# Designing a minibinder for cysteine-rich secretory protein 1

The target is cysteine-rich secretory protein 1.

Target sequence: MAMKHLLYLAATAGFLTILIVRAKPAPVPYNTLLTELATVQEEIVTVHNNLRRGVIPSASNMLKMDWSEEAAQNARMLSTQCELRESSAPRRRITNTFCGENMHLTSYAISWSNVIEIWYNESKYFKYGEWTSMDNGITIEHYTQVVWATSYLIGCGISSCPKRMSTQYLYVCHYCHEGNDLAKRNEPYNVGTPCEDCPNDCENKLCTNPCLYYDEYNNCKTQKRSFGCSRSTFCKASCLCDTEIK

Starting binder sequence: MSEERREYIKEMAKASLKKAKGYYIILYKKSGELRILLDIDGESMNIRDENPEEILALFKELLELFEEKARRDQ

In silico complex, binder last:
Amino acid sequence: MAMKHLLYLAATAGFLTILIVRAKPAPVPYNTLLTELATVQEEIVTVHNNLRRGVIPSASNMLKMDWSEEAAQNARMLSTQCELRESSAPRRRITNTFCGENMHLTSYAISWSNVIEIWYNESKYFKYGEWTSMDNGITIEHYTQVVWATSYLIGCGISSCPKRMSTQYLYVCHYCHEGNDLAKRNEPYNVGTPCEDCPNDCENKLCTNPCLYYDEYNNCKTQKRSFGCSRSTFCKASCLCDTEIK
Amino acid sequence: MSEERREYIKEMAKASLKKAKGYYIILYKKSGELRILLDIDGESMNIRDENPEEILALFKELLELFEEKARRDQ
């Protein structure tokens, strides 16, 4: 969490004062966060794509994300569990693929932009290509999912979660294809000049040519070579896509 | 996991292990699932199934292939 509680001076009686801003995000009305609203969907997609454009080091294969209503329906349902408990993989299935998951639980409602920035700010602990220690409760998995190059569909949901004395809010986003492959977690995208891997399918530093299928295994090049595509049914991206980002 | 998928994975592993210089296998839990990371000479398979008994049975079979490889290299 990059934001910290800071000392501040608040204006009173009409004086101009220098406000030292608190680190805490401003509250918003819960009904402005419902992901059925097109403006909310646009905010979520736009914030993700802006963050994906700006990764350091720069990405050569970063796909532009689009909204997935299928993924959003799953995320909305999961948000009703009102607990920070990772869902099972079947609960994140959509047509032709599985999706990854980021969750955040708050004590008051904050904007989707703030939640997504909270996930992205794990980047301060991330160094591309290097194993990150999990000691001391440090996690980078929310960040790596946000910037996972081949995750090109996003769908999110939120629920209010009443407690005896307060209300909590559970934010859930699903990312398809699923990111954070254990073997590639520290390389969520290819390093290079923006759109280097998609020279004919580029929009504002993001690739626009996703492979609609994914490879179930990291050795699909070898499987395809050894057993051919008729036997390598787990290697759909390698077998069905050519120049598409996969 | 279908029987065809199991046999394909074992066949691929056995073929890949034949001249392998380095290999490892990890059984781990993620998202409420047991999973296998099988790595042979830097090429990996992340093997998943909703049924943990399928994963455990496959892990034991793959481990037997590793033991055979280790004996052969002796």

All structures and effects described here come from computational prediction, not measurement, and real binding may differ.

## 1. R35I

The binder's Arg35, on its second strand, sits near another positive charge, the target's Arg92. How would R35I change engagement with the target?

It is predicted to weaken it, so the starting sequence remains the working design. The variant cannot be placed on the target with confidence. Removing a like charge sounds helpful, and the contacts don't explain why it fails to help here.

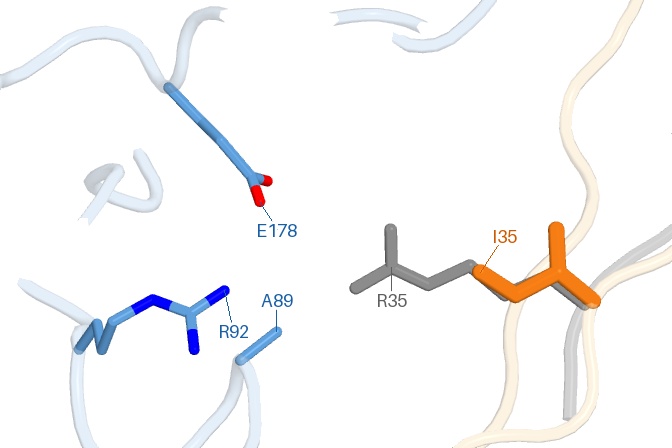
R35I near target Ala89, Arg92 and Glu178, with the old side chain in gray, the new one in orange and target residues in blue. Throughout, dashed lines are the polar contacts of just the one model drawn; the discussion ignores those that don't recur across predictions.

## 2. M45L

Met45, on the binder's third strand, rests against target Tyr217 and Asn219. Should M45L be avoided?

Yes, predicted binding drops, and Met45 stays. No reliable binding arrangement emerges. Both residues are hydrophobic, but branched leucine may fit this surface less easily than flexible methionine.

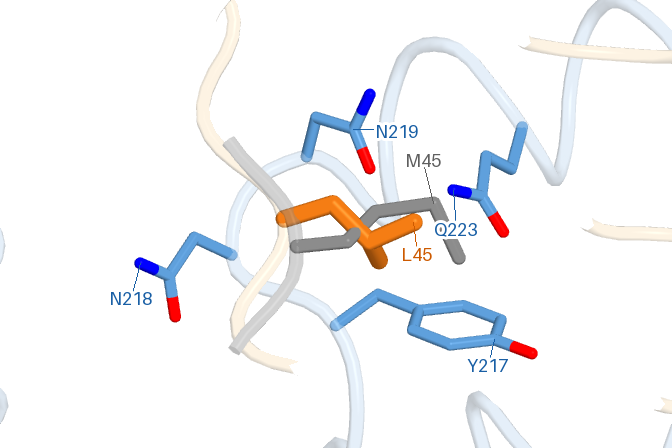
M45L beside target Tyr217, Asn218, Asn219 and Gln223.

## 3. A15Y + S16L

Ala15 and Ser16, in the binder's first helix, make no lasting contact with the target. Is A15Y + S16L expected to increase affinity?

Yes, an increase is expected, and both mutations enter the working design. Tyr15 lies against target Ser226 and Phe227 and hydrogen-bonds to Ser226, while Leu16 only grazes target Asn219 and Thr222. Tyrosine's ring and hydroxyl suit this mixed aromatic and polar patch, though neither mutation is tested alone.

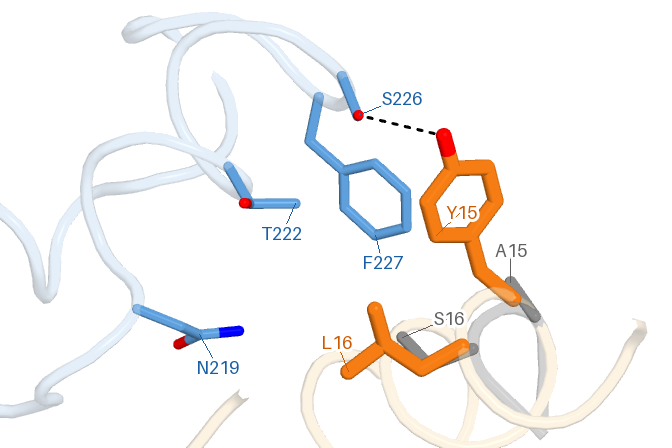
A15Y + S16L with target Asn219, Thr222, Ser226 and Phe227.

## 4. K30R

Lys30, on the binder's first strand, forms a salt bridge with target Glu86. Is K30R likely to strengthen binding?

No, the prediction is about neutral, so Lys30 stays. Arg30 gives up that bridge, hydrogen-bonds to the backbone of target Gly179 and Asn180, and leans on Asn180. The new interactions may simply offset the old one.

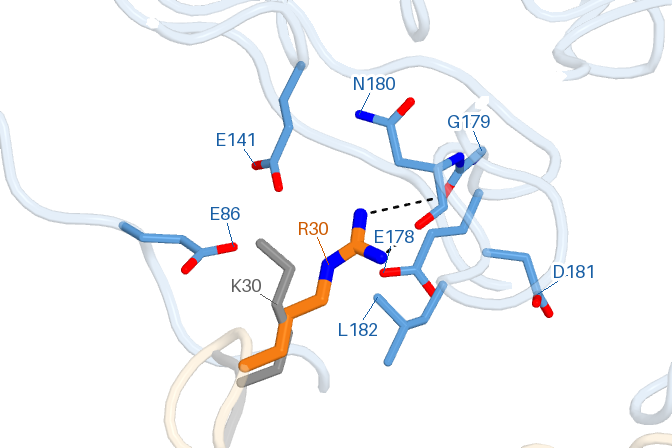
K30R among target Glu86, Glu178, Gly179 and Asn180.

## 5. E11Q

Glu11, in the binder's first helix, touches target Phe227 and forms a salt bridge with target Arg231. Would E11Q be a gain or a loss for binding?

A predicted loss, and it is dropped. Gln11 still hydrogen-bonds to Arg231, but the charge pairing and the Phe227 contact disappear. Because glutamine is nearly the same shape as glutamate, the negative charge probably matters.

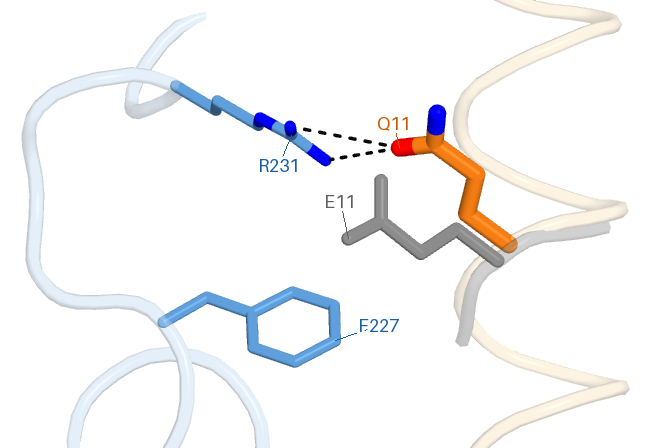
E11Q facing target Phe227 and Arg231.

## 6. R48F

Arg48, in a binder loop, makes a salt bridge with target Glu178. Does R48F make this a better binder?

No, a worse one by prediction, so Arg48 stays. Phe48 settles against target Phe98. Meanwhile, binder Lys30 switches from target Glu86 to Glu178, and binder Ser31 loses its hydrogen bond to Glu86. One aromatic contact apparently cannot make up for the original polar network.

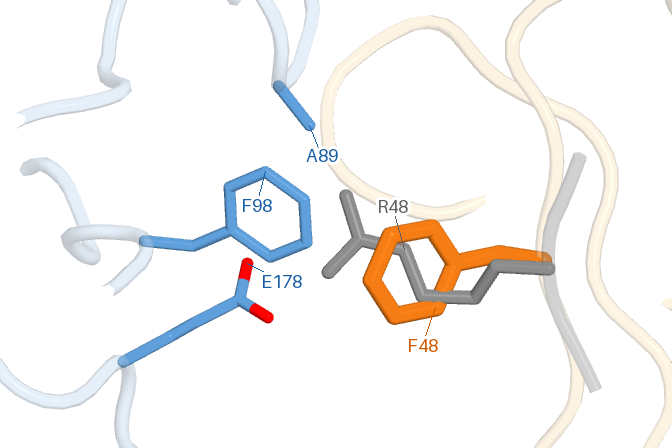
R48F near target Ala89, Phe98 and Glu178.

## 7. E11P

Back in the first helix, binder Glu11 pairs with target Arg231 and touches Phe227. How would E11P change engagement?

The model has it weakening, and Glu11 is retained. Pro11 holds no steady contact, binder Tyr8 leaves target Phe227, and binder Tyr15 loses its hydrogen bond to target Ser226. Besides removing the charge, proline lacks the backbone NH a helix relies on, so it may unsettle its neighbours.

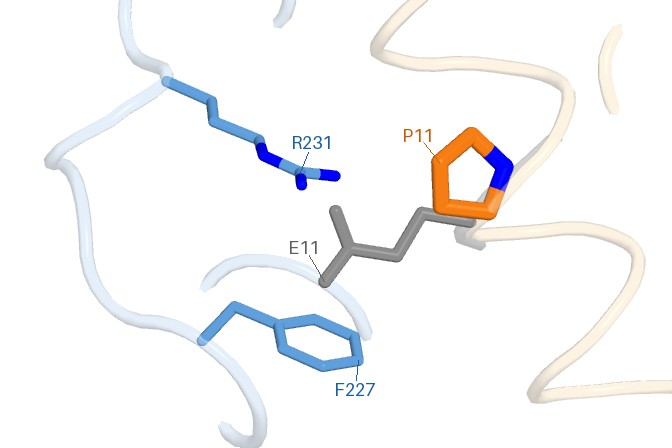
E11P alongside target Phe227 and Arg231.

## 8. R35E

Binder Arg35 still lies near target Arg92, and glutamate would reverse its charge. Should R35E be avoided?

Yes, computed binding falls, and Arg35 stays. Glu35 finds no stable partner. The binder also loses the bridge from Lys30 to target Glu86 and the hydrogen bond from Ser31 to target Arg92. Since isoleucine also fares worse, arginine may help hold this region in position despite the nearby like charge.

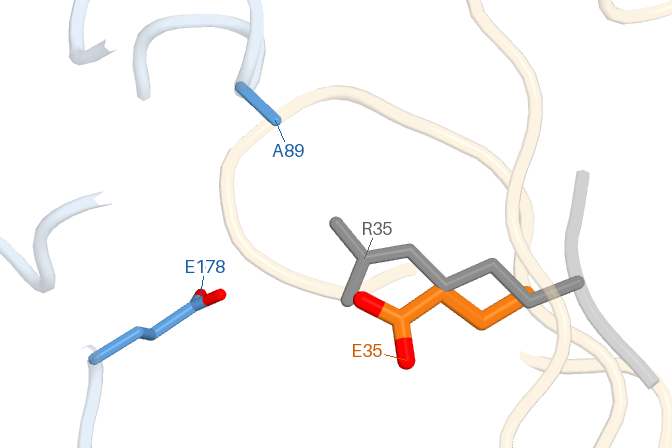
R35E near target Ala89 and Glu178.

## 9. R48N

The binder's Arg48 reaches from its loop to pair with target Glu178. Is R48N expected to increase affinity?

No, a decrease is expected, and the working design is unchanged. Shorter, neutral Asn48 makes no lasting target contact. Together with the phenylalanine result, this suggests that the position needs a long, positive side chain.

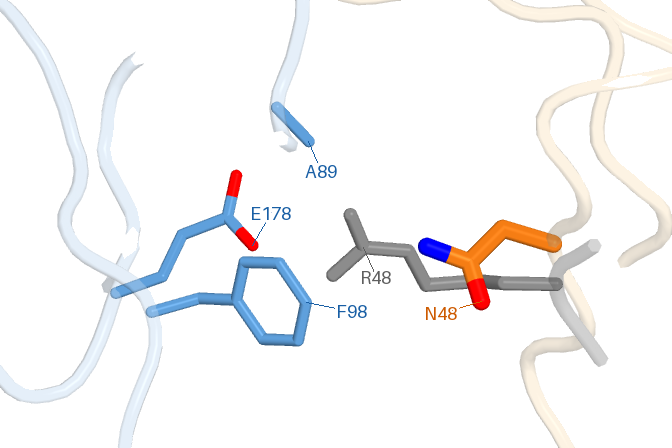
R48N with target Ala89, Phe98 and Glu178.

## 10. S31Q + E43L + M45I

Binder Ser31, in a loop, hydrogen-bonds to target Glu86, Arg92 and the Ala89 backbone. On the third strand, Glu43 touches target Asn219 and hydrogen-bonds to Thr222, while Met45 rests on target Tyr217. Is S31Q + E43L + M45I likely to strengthen binding?

No, it is predicted to weaken it greatly, and all three are discarded. The model finds no convincing placement. Crowding at position 31, a lost hydrogen bond at 43 or branching at 45 could each contribute.

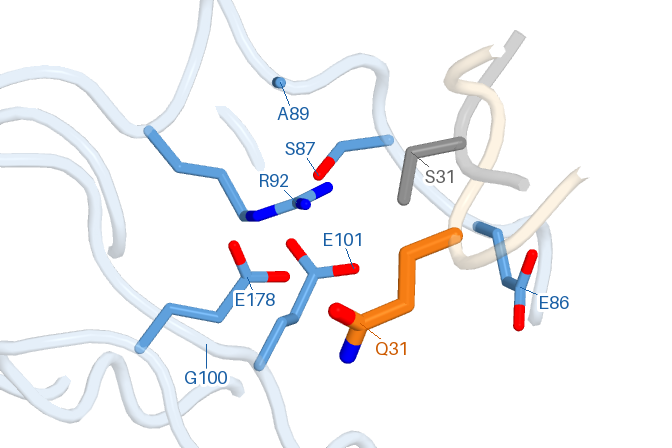
S31Q among target Glu86, Ser87, Ala89 and Arg92.

## 11. S31R + M45A + E50R

Binder Ser31 nestles among target Glu86, Ala89 and Arg92, Met45 touches target Tyr217, and Glu50, in a loop, lies against target Pro90. Would S31R + M45A + E50R be a gain or a loss?

A large predicted loss, so none is kept. The complex is too uncertain to read contacts from. Two new arginines near target Arg92 and Arg93 could be repelled, and alanine offers little packing, but these effects cannot be separated.

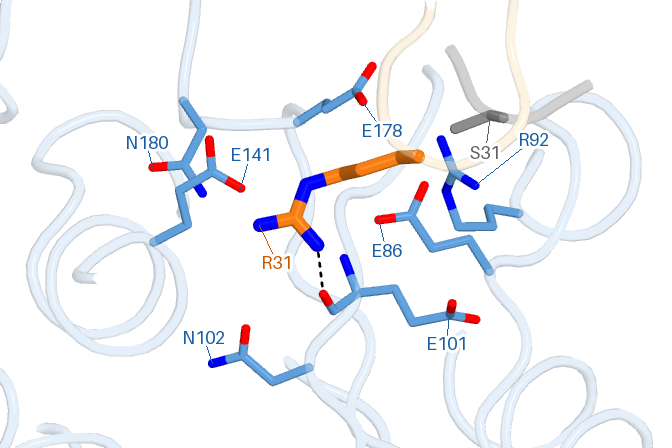
S31R near target Glu86, Arg92, Glu141 and Glu178.

## 12. E43K

Binder Glu43 sits against target Asn219 and Thr222, hydrogen-bonding to the latter. Does E43K make a better binder?

No, the model rates it far worse, and Glu43 stays. No dependable arrangement is found, and this time a single mutation is responsible. Lysine's side chain cannot accept a hydrogen bond as glutamate's can, which may explain part of the drop.

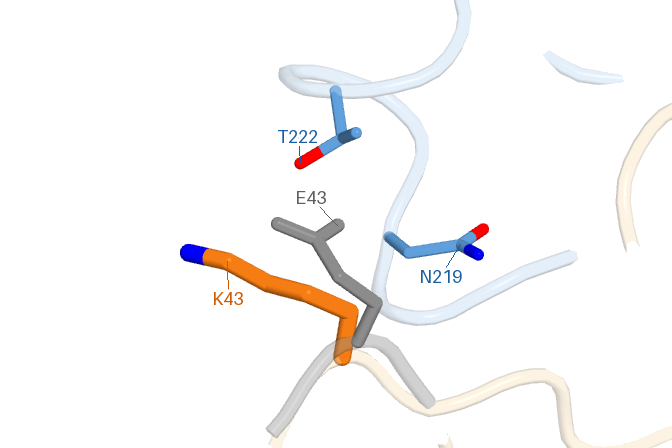
E43K beside target Asn219 and Thr222.

## 13. M12V

Met12, in the binder's first helix, lies against target Gln223 and Phe227. How would M12V change engagement?

It is predicted to strengthen it, and Val12 joins the working design. Valine keeps both contacts, and binder Ser44 gains a hydrogen bond to target Asn218. A compact hydrophobic side chain may let the helix seat more comfortably.

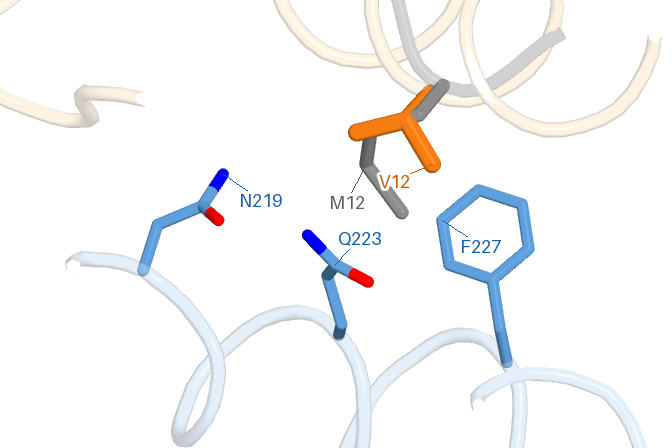
M12V with target Asn219, Gln223 and Phe227.

## 14. E11A + E33K

Binder Glu11 bridges to target Arg231 and touches Phe227, while Glu33, on the second strand, only brushes target Ala89 and Pro90. Should E11A + E33K be avoided?

Yes, predicted binding drops sharply, and the pair is set aside. The binder's position becomes uncertain. Losing the Arg231 bridge would fit the earlier results at position 11, but Lys33 could share the blame.

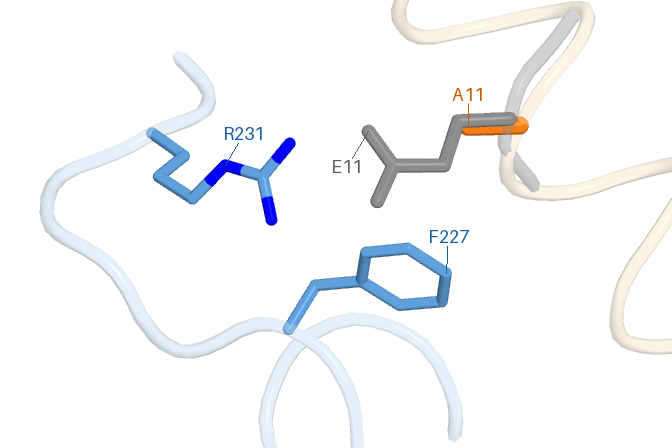
E11A opposite target Phe227 and Arg231.

## 15. R5D + G22K + A57S

Arg5, early in the binder's first helix, bridges to target Glu216, hydrogen-bonds to Tyr217 and touches Phe234. Binder Gly22, in a loop, and Ala57, in the second helix, have no regular target contacts. Is R5D + G22K + A57S expected to increase affinity?

Yes, a rise is expected, and all three are carried forward. Asp5 keeps the Phe234 contact and hydrogen-bonds to target Thr233, while Lys22 and Ser57 still lack steady partners. Binder Ile9 now meets target Phe234, Met45 meets Asn219 and Ile47 meets Tyr217. This added packing may outweigh the lost salt bridge, though no single mutation can be credited.

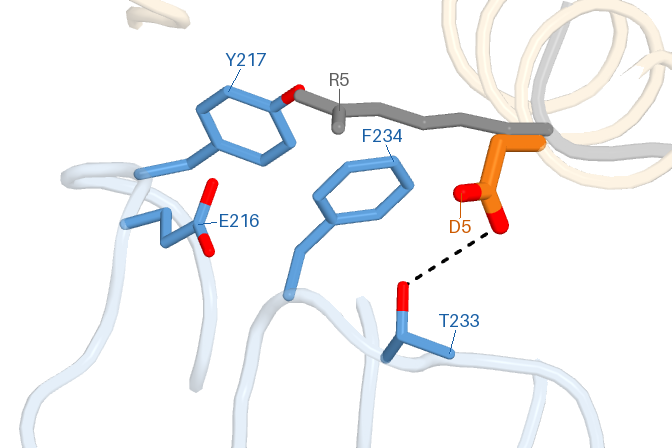
R5D among target Glu216, Tyr217, Thr233 and Phe234.

## 16. V12S + I47E

Binder Val12 touches target Gln223 and Phe227, and Ile47, on the third strand, touches target Tyr217. Is V12S + I47E likely to strengthen binding?

No, a much weaker interaction is predicted, and both are dropped. No trustworthy complex forms in the model. Each mutation puts a polar group where a hydrophobic one met an aromatic ring, so either or both could be costly.

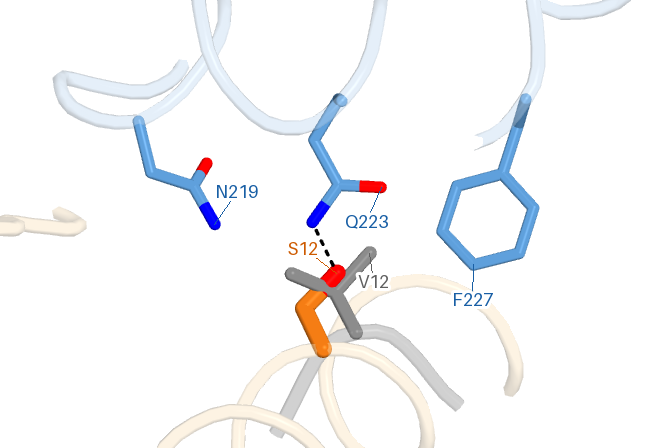
V12S near target Asn219, Gln223 and Phe227.

## 17. E11R + E50L

Binder Glu11 pairs with target Arg231, while Glu50 touches target Pro90 and here also bridges to Arg93. Would E11R + E50L be a gain or a loss?

A heavy loss in the prediction, so both glutamates stay. Arg11 lies against target Phe227 and Leu50 keeps the Pro90 contact, but both salt bridges vanish. Packing alone seems a poor substitute beside these target arginines, although each mutation's share is unknown.

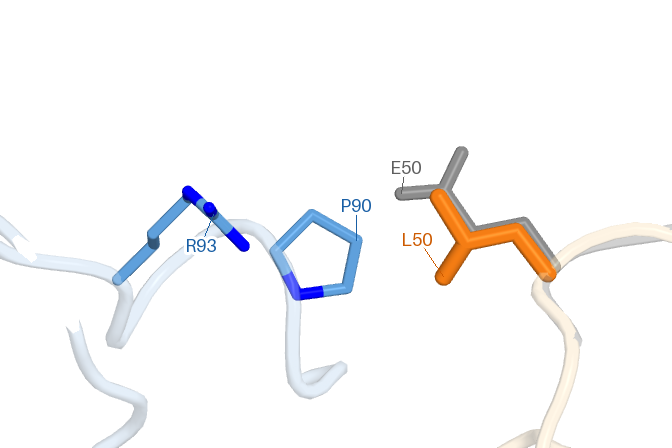
E50L beside target Pro90 and Arg93.

## 18. N46D

Asn46, on the binder's third strand, makes only glancing contact with target Asp181, Leu182, Glu216 and Tyr217. Does N46D make a better binder?

Yes, according to the prediction, and Asp46 is kept. It sits near the like-charged target Asp181, which would ordinarily be unfavorable. Binder Ser31 gains packing on target Glu86 while a few other contacts fade, so the contacts don't explain the improvement.

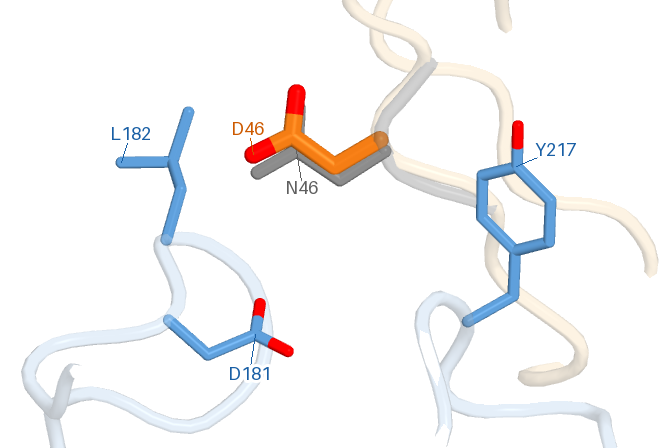
N46D near target Asp181, Leu182 and Tyr217.

## What this target wants from a binder

The best design carries R5D + M12V + A15Y + S16L + G22K + N46D + A57S. It is predicted to bind far better than the start, with a confidently modelled interface.

Final binder sequence: MSEEDREYIKEVAKYLLKKAKKYYIILYKKSGELRILLDIDGESMDIRDENPEEILSLFKELLELFEEKARRDQ

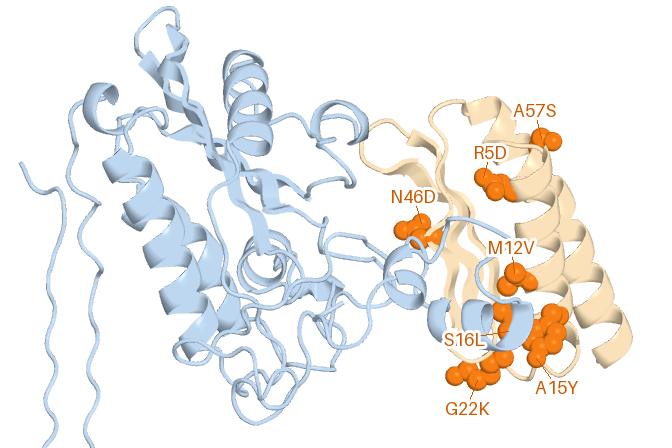
The final complex, with the target in pale blue, the binder in pale orange and side chains that differ from the start as orange spheres.

On the binder's first helix, the predictions favor aromatic and compact hydrophobic side chains. Tyr8, Val12 and Tyr15 gather around target Phe227, with the tyrosines hydrogen-bonding to target Gln223 and Ser226. Binder Asp5, Tyr8 and Ile9 cover target Phe234, and position 11 does best with a negative charge facing target Arg231.

On the third strand, binder Ser44 pairs backbone to backbone with target Asn218 and Asn219. The favored design surrounds it with a hydrogen-bond acceptor at 43 for target Thr222, flexible Met45 and hydrophobic Ile47 against target Tyr217, and Asp46. Elsewhere, binder Tyr28 and Leu37 rest on target Leu182, Lys30 and small Ser31 engage target Glu86, and Glu50 touches target Pro90. Position 48 prefers arginine for target Glu178, while position 30 tolerates lysine or arginine.

The predictions argue against removing the charges at binder positions 11 and 48, putting proline at 11, or using lysine at 43 or leucine at 45. Larger residues at 31 and polar ones at 12 and 47 look risky, though they appear only in combinations. Finally, a nearby like charge is not reason enough to mutate a residue, since Arg35 and Asp46 both outperform the alternatives modelled.